Redesigning the Interface Between a Minibinder and a MoaD/ThiS Family Protein

The starting design is a helical minibinder of 64 residues that lies across the strands and neighbouring loops of its target, a MoaD/ThiS family protein from a Chloroflexota bacterium. All structures here are models, and each effect on binding is computed rather than measured.

Target sequence: MDISIQLDEPAWRMVGQKKISVRLDAESATLADVISELTKRFAALDAELRGHTGDFIPYSLFLNDEQVRWSEIARAPVHDGDRVRVILPIAGG

Starting binder sequence: PPLTIKKLYDALRKKGMDPESPKDKQKVIDMLKKNGITDYDPNDEDDYTSAIVKFGLMNPEFLQ

Here is the predicted structure of the unmutated complex.
């Protein structure tokens, strides 16, 4: 299945592209699987999204039309052609 | 409760800023700029939608 990712600033500047396609070779997958594949491909995103210094992670996740909490990504199913938005809800462009 | 794009668009329509209306598009762009949201291409529908979602996330009281 193919999942479309759209990254907000500053995450997209860290990887050099705003739009990313993630392929998962599975019959079923979750948003957690998408995030895991994304951060494996772009190691800089792992630190940015996880907040390794103990700070809270400020990015918000949308799966298609609906916001998904970070605590729920392992239980959020994804399907071929789904779109994920990774958005920083802080002004500063 | 989680934010949805539909709820955000419905709220914007009530304020005369329908993101899907060509007549309202400049009003939406102006609103995004007032909120510091400028890193997007208004002619790319995915990018434009993400900018509007960012506004909604920054202003949760807008939906109440």
């Amino acid at each position: 299945m193919d999942i479309s990712i759209q990254l907000d600033e500053p995450a997209w500047r860290m990887v050099g592209q705003k739009k990313i396609s993630v392929r998962l070779d599975a019959e079923s997958a979750t948003l957690a699987d998408v995030i895991s594949e994304l951060t494996k491909r772009f190691a800089a995103l792992d630190a940015e999204l996880r907040g390794h210094t103990g700070d809270f992670i400020p990015y918000s996740l949308f799966l298609n039309d609906e916001q998904v909490r970070w605590s729920e990504i392992a239980r959020a199913p994804v399907h071929d052609g789904d779109r994920v938005r990774v958005i920083l809800p802080i002004a500063g462009g | 409760p989680p934010l949805t794009i539909k709820k955000l668009y419905d709220a914007l329509r009530k304020k005369g800023m329908d993101p899907e209306s060509p007549k309202d598009k400049q009003k939406v762009i102006d609103m995004l700029k007032k909120n510091g949201i400028t890193d997007y291409d208004p002619n790319d529908e995915d990018d434009y939608t993400s900018a509007i979602v960012k506004f909604g996330l920054m202003n949760p009281e807008f939906l109440q």

Near the binder's N-terminus, Leu3 and Ile5 rest against the target's Phe62 and form backbone hydrogen bonds with its Gln67 and Asp65. The binder's third helix brings Val53, Lys54, Leu57 and Met58 onto a largely nonpolar surface formed by the target's Phe62, Ile87, Pro89, Ile90 and Ala91. Nearby, the binder's Asp39, Asp44, Asp46 and Asp47 meet a basic region comprising the target's Arg13, Lys18, Lys19 and Arg83. Each variant mutates the binder and is compared with the current lead, the best design up to that point.

The first variant combines T4K and M58F. Thr4, in the binder's opening loop, lies against the target's Glu66, and Met58 covers the target's Pro89, Ile90 and Ala91. The pair is predicted to weaken binding. Lys4 still touches Glu66 but forms no salt bridge, while Phe58 retains only Ala91. The binder's Lys54 also loses its hydrogen bond to the backbone of target Leu88. A rigid ring may follow this loop less well than flexible methionine, although the effects of the two mutations cannot be separated.

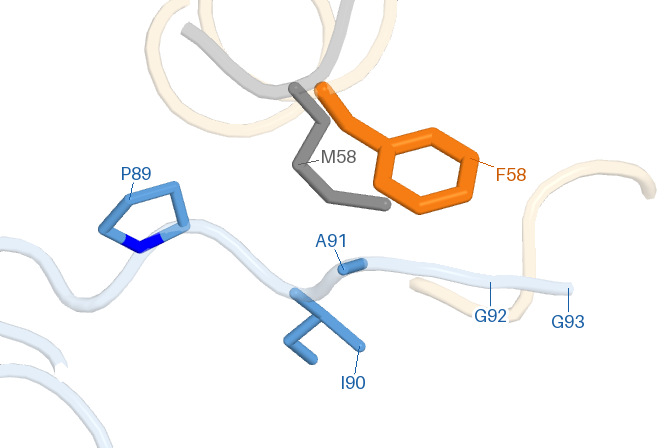
M58F beside target Pro89, Ile90 and Ala91, with the old side chain gray, the new one orange and target residues blue. Here and below, any dashes link polar atoms that lie close in one sampled model; some don't hold up in repeat predictions, and the text doesn't count them.

Next come P2K and L3I, both in the opening loop. Pro2 only grazes the target's Glu66 and Gln67, whereas Leu3 leans on Phe62 and pairs its backbone with Gln67. Predicted binding is essentially unchanged, and the starting design remains the current lead. Ile3 preserves the leucine's contacts, and Lys2 reaches the target's Gln67 and Arg69 and forms a salt bridge with Glu72. An exposed ion pair often yields little, since both partners already interact favorably with water.

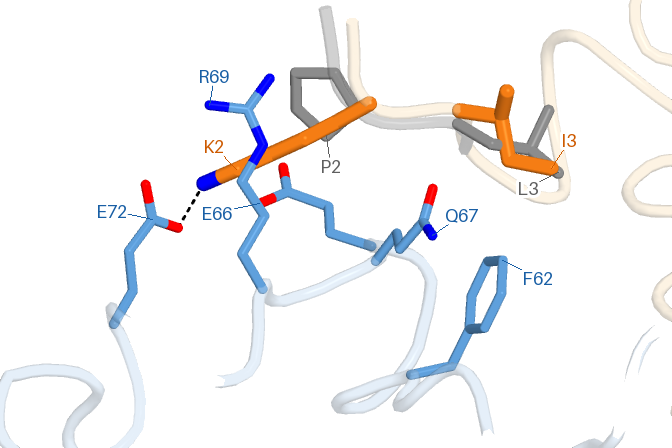
L3I and P2K with target Phe62, Gln67, Arg69 and Glu72.

Another variant pairs K6S with K54E. Lys6, in the first helix, makes a backbone hydrogen bond to the target's Asp65. Lys54 lies against the target's Ile87 and Asp8, forms a salt bridge with the latter, and hydrogen bonds to the Leu88 backbone. The modelled interaction gets weaker. Ser6 keeps its backbone bond and adds a side-chain bond to Asp65, but Glu54 loses the lysine's polar contacts and places a negative charge near Asp8. Exchanging attraction for repulsion is the likelier cause.

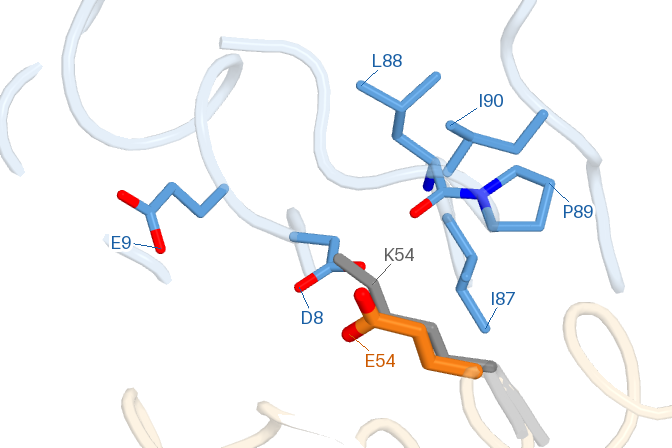
K54E with target Asp8, Glu9, Ile87 and Leu88.

K54E is then combined with D46Y. Asp46, in the third helix, forms salt bridges with the target's Lys19 and Arg83 and a backbone hydrogen bond to Arg85, while Lys54 pairs with the target's Asp8. This combination is predicted to impair binding severely. The model finds no reliable placement for the binder, so new contacts cannot be read. A bulky ring among the target's basic side chains may compound the charge reversal at position 54.

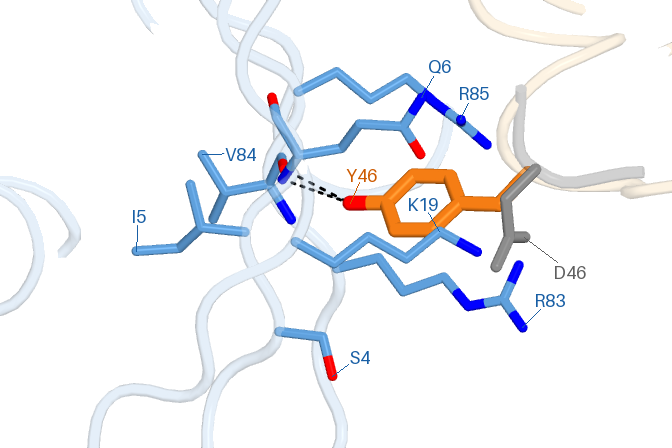
D46Y with target Gln6, Lys19, Arg83 and Arg85.

L57K and M58N alter adjacent residues of the third helix. Leu57 sits among the target's Ser60, Phe62, Ile87 and Pro89, and Met58 spans its Pro89 to Ala91. Predicted binding is reduced. Lys57 gains a hydrogen bond to the target's Gln67 but leaves Ser60 and Ile87, and Asn58 engages only Ile90, touching it and bonding to its backbone. The binder's Ile5 and Val53 also lose contact with Phe62 and Ile87, respectively. The added hydrogen bonds apparently cannot repay the loss of nonpolar packing.

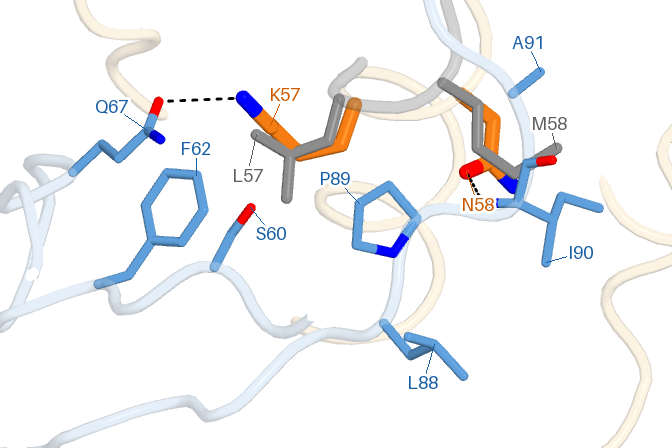
L57K and M58N with target Phe62, Gln67, Pro89 and Ile90.

The next variant carries S50D and K54V. Ser50, midway along the third helix, hydrogen bonds to the target's Arg85, and Lys54 links the target's Asp8, Ile87 and Leu88. The modelled interaction gets much weaker. Asp50 forms a salt bridge with Arg85 and a hydrogen bond to the target's Gln6, but Val54 touches only Pro89. The binder's Asp46 gains contacts while its Asp39 loses bonds to the target's Trp12, Arg13 and Lys18. This suggests that the binder shifts, and shows how an attractive new ion pair can accompany losses elsewhere.

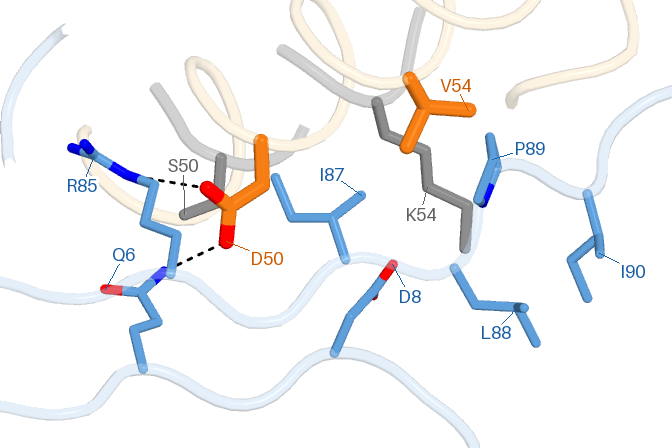
K54V and S50D with target Gln6, Asp8, Arg85 and Pro89.

D46S and T49I lie a helical turn apart. Asp46 pairs with the target's Lys19 and Arg83, and Thr49 rests on its Arg85. Together they are predicted to strengthen binding, and the variant becomes the current lead. Ser46 gives up the salt bridges but hydrogen bonds to the target's Gln6, Arg83 and Arg85, keeping the backbone bond to Arg85. Ile49 stays against Arg85, and the binder's Thr4 gains contact with Asp65. Serine may satisfy this polar site at a lower cost in desolvation, and isoleucine may better cover the arginine's hydrocarbon stem. Either or both could account for the gain.

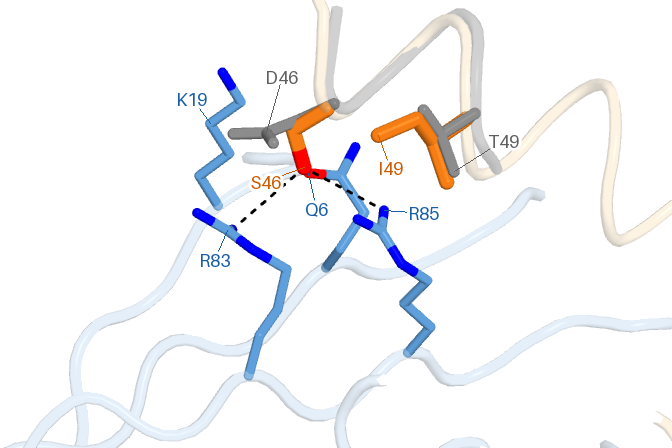
D46S and T49I with target Gln6, Lys19, Arg83 and Arg85.

L3Y is tested alone, replacing the leucine that touches the target's Phe62 and bonds to the Gln67 backbone. The modelled interaction stays about the same, and the mutation is not kept. Tyr3 maintains both contacts and also lies against Gln67. The position evidently has room for a ring, but the extra surface brings no clear benefit.

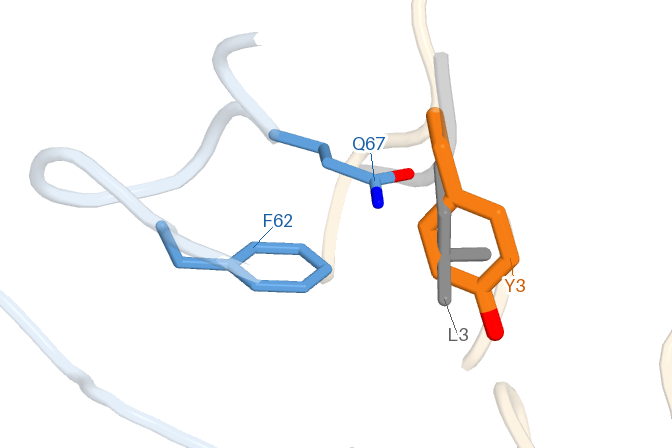
L3Y with target Phe62 and Gln67.

P2A and D44M change two separate loops. In the current lead, Pro2 touches the target's Gln67 and Asp44 forms a salt bridge with its Lys19. Predicted binding is sharply reduced, and no dependable bound arrangement emerges. Methionine cannot pair with a charge, and with Asp46 already replaced, Lys19 may be left without an acidic partner. Removing proline could also loosen the N-terminus.

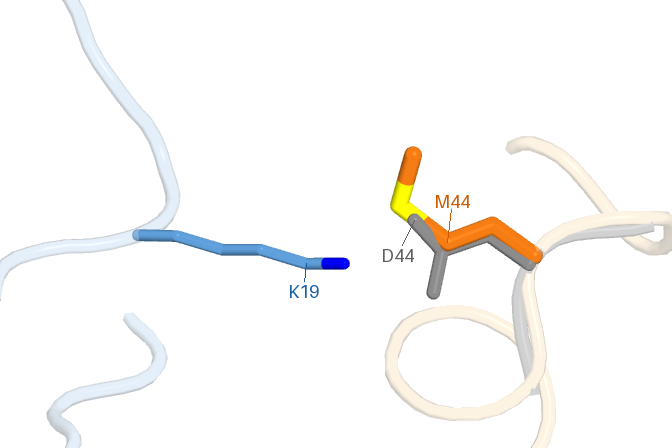
D44M with target Lys19, shown with the variant laid onto the earlier design's pose.

P1G changes the binder's first residue, which has no stable contact with the target. The mutation is predicted to improve binding and joins D46S and T49I in the current lead. Gly1 makes no stable contact either, so the contacts do not explain the gain. Greater freedom at the chain end is one possibility.

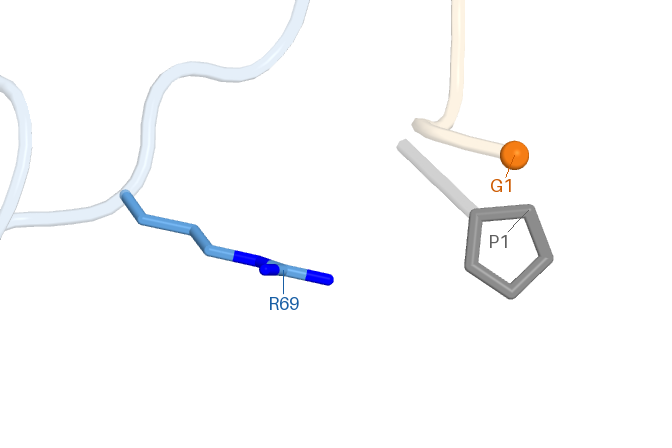
P1G with target Arg69.

I49Y and V53I enlarge two residues of the third helix. Ile49 rests on the target's Arg85, and Val53 fits against its Phe62 and Ile87. The pair is predicted to weaken binding greatly. Both new residues keep these partners, and Tyr49 adds a hydrogen bond to the target's Asp65. However, the binder's Thr4 loses contact with Asp65, and Ile5 loses both a backbone bond to Asp65 and its packing on Phe62. The added bulk probably crowds the N-terminal segment away from its site.

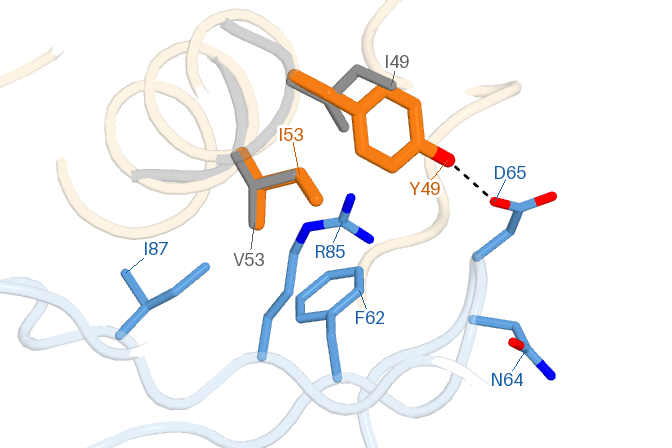
V53I and I49Y with target Phe62, Asp65, Arg85 and Ile87.

The following variant joins L3A to K54Y. Leu3 covers part of the target's Phe62, and Lys54 contacts its Asp8, Ile87 and Leu88. The modelled interaction gets far weaker, leaving the binder's position uncertain. Alanine offers little surface for packing and tyrosine has no positive charge for Asp8, so two separate parts of the interface may suffer at once.

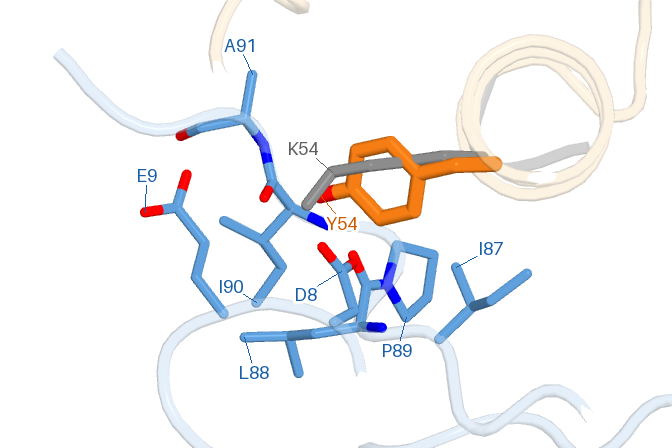
K54Y with target Asp8, Ile87 and Leu88, the variant superimposed on the earlier design's pose.

P2R and S50K both introduce positive charge. Pro2 now lies against the target's Glu66, and Ser50 hydrogen bonds to its Arg85. Predicted binding is greatly reduced, and the complex cannot be modelled with confidence. Since lysine was tolerated at position 2 earlier, suspicion falls on Lys50, which would put a long cationic side chain beside the target's arginine.

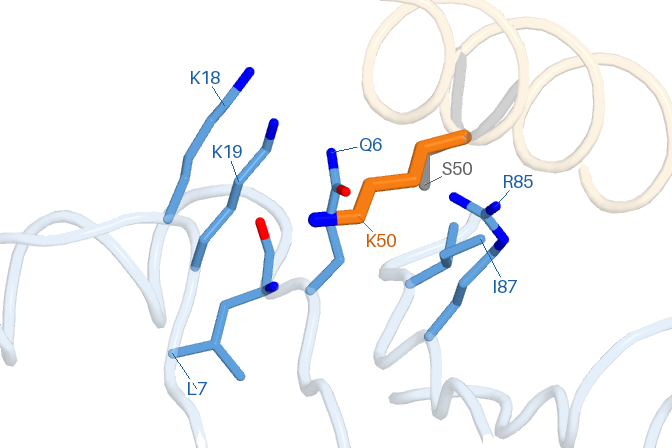
S50K with target Gln6, Lys18 and Arg85, the variant placed on the earlier design's pose.

L3Y returns together with Y48W. Leu3 contacts the target's Phe62 and Gln67 backbone, while Tyr48, in the third helix, has no persistent target contact. The modelled interaction gets stronger, and both mutations enter the current lead. Tyr3 again adds packing against Gln67, and Trp48 remains without a steady partner on the target. Because L3Y alone made little difference in an earlier lead, Trp48 may help indirectly, perhaps through the binder's own packing, but the contacts do not establish this.

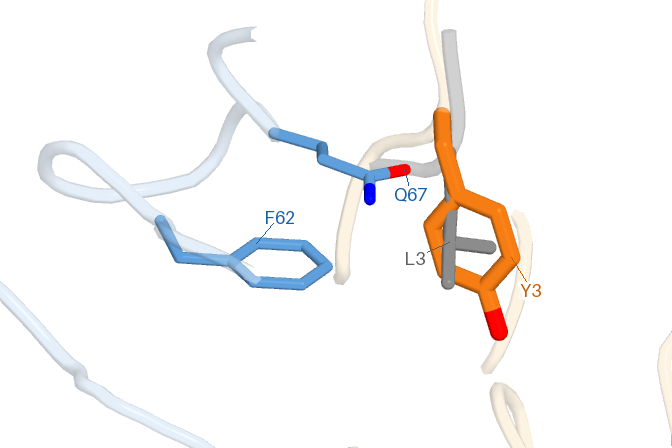
L3Y with target Phe62 and Gln67.

Y3V then shrinks the side chain that lies across the target's Phe62 and Gln67. Predicted binding is virtually unchanged, and the current lead keeps Tyr3. Val3 touches the same residues and preserves the backbone pairing. A modest nonpolar side chain thus seems sufficient here.

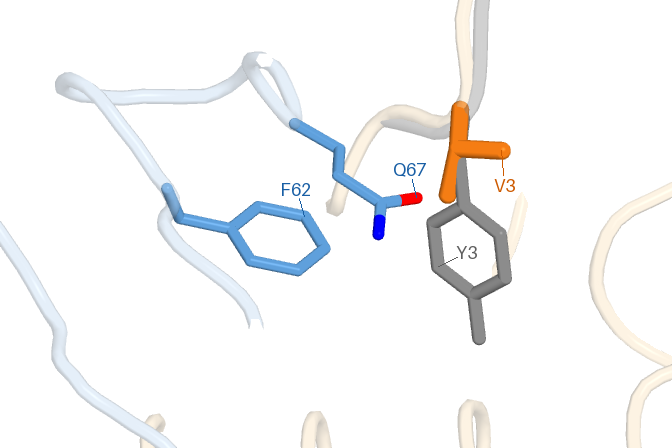
Y3V with target Phe62 and Gln67.

S46A is paired with K54R. Ser46 hydrogen bonds to the target's Gln6 and Arg85, while Lys54 pairs with Asp8, lies on Ile87 and now bonds to the backbones of both Leu88 and Ile90. The variant is predicted to impair binding markedly. Ala46, lacking a hydroxyl, only brushes its neighbours. Arg54 forms salt bridges with the target's Asp8 and Glu9 but loses the bonds to its backbone, and the binder's Asp39 stops packing against Trp12. Preserving charge apparently cannot offset the hydrogen bonds lost at the two positions.

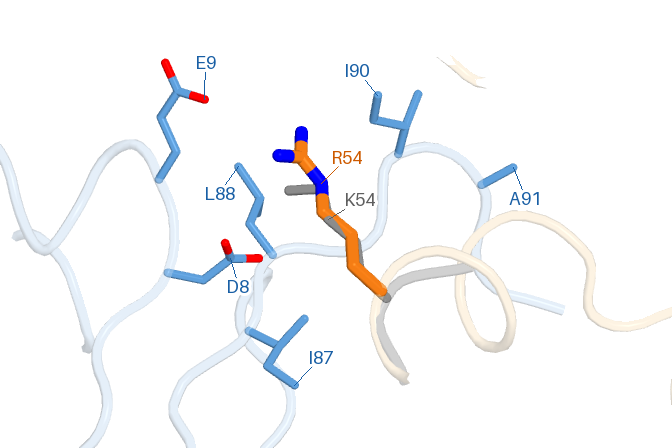
K54R with target Asp8, Glu9, Leu88 and Ile90.

The best design overall carries P1G, L3Y, D46S, Y48W and T49I. Its interface is modelled with confidence, and it is predicted to bind much more strongly than the starting design.

Final binder sequence: GPYTIKKLYDALRKKGMDPESPKDKQKVIDMLKKNGITDYDPNDESDWISAIVKFGLMNPEFLQ

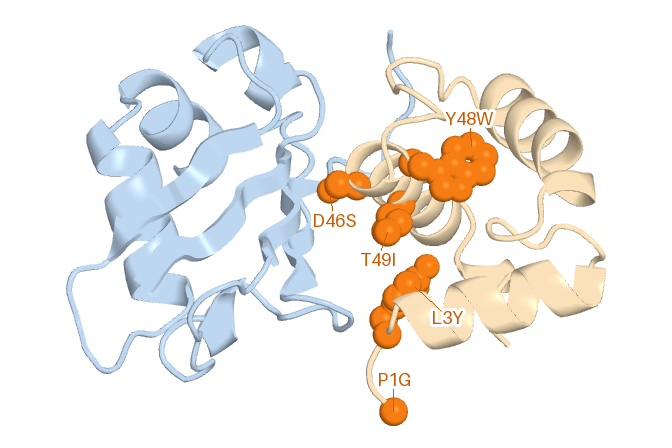
The final complex, with the target pale blue, the binder pale orange and side chains that differ from the start as orange spheres.

For this target, the predictions favor nonpolar binder residues over its Phe62, Ile87 and Pro89 to Ala91: Ile5, a compact Val53, Leu57 and a flexible Met58. Binder positions 3 and 5 should keep their backbone pairing with the target's Gln67 and Asp65, with leucine, isoleucine, valine or tyrosine acceptable at position 3. Lysine is favored at position 54, where it reaches both the target's Asp8 and its backbone. Every variant replacing it fares worse, though each also carries a second mutation.

Around the target's Gln6 and Arg85, the predictions favor small hydroxyl side chains at binder positions 46 and 50, with isoleucine at 49. The binder's Asp39, Asp44 and Asp47 supply partners for the target's Arg13, Lys19 and Lys18, and Gly1 and Trp48 are retained despite lacking stable contacts. The models argue against negative charge facing the target's Asp8, positive charge beside its Arg85, polar residues at binder positions 57 and 58, and added bulk at 49 and 53 together.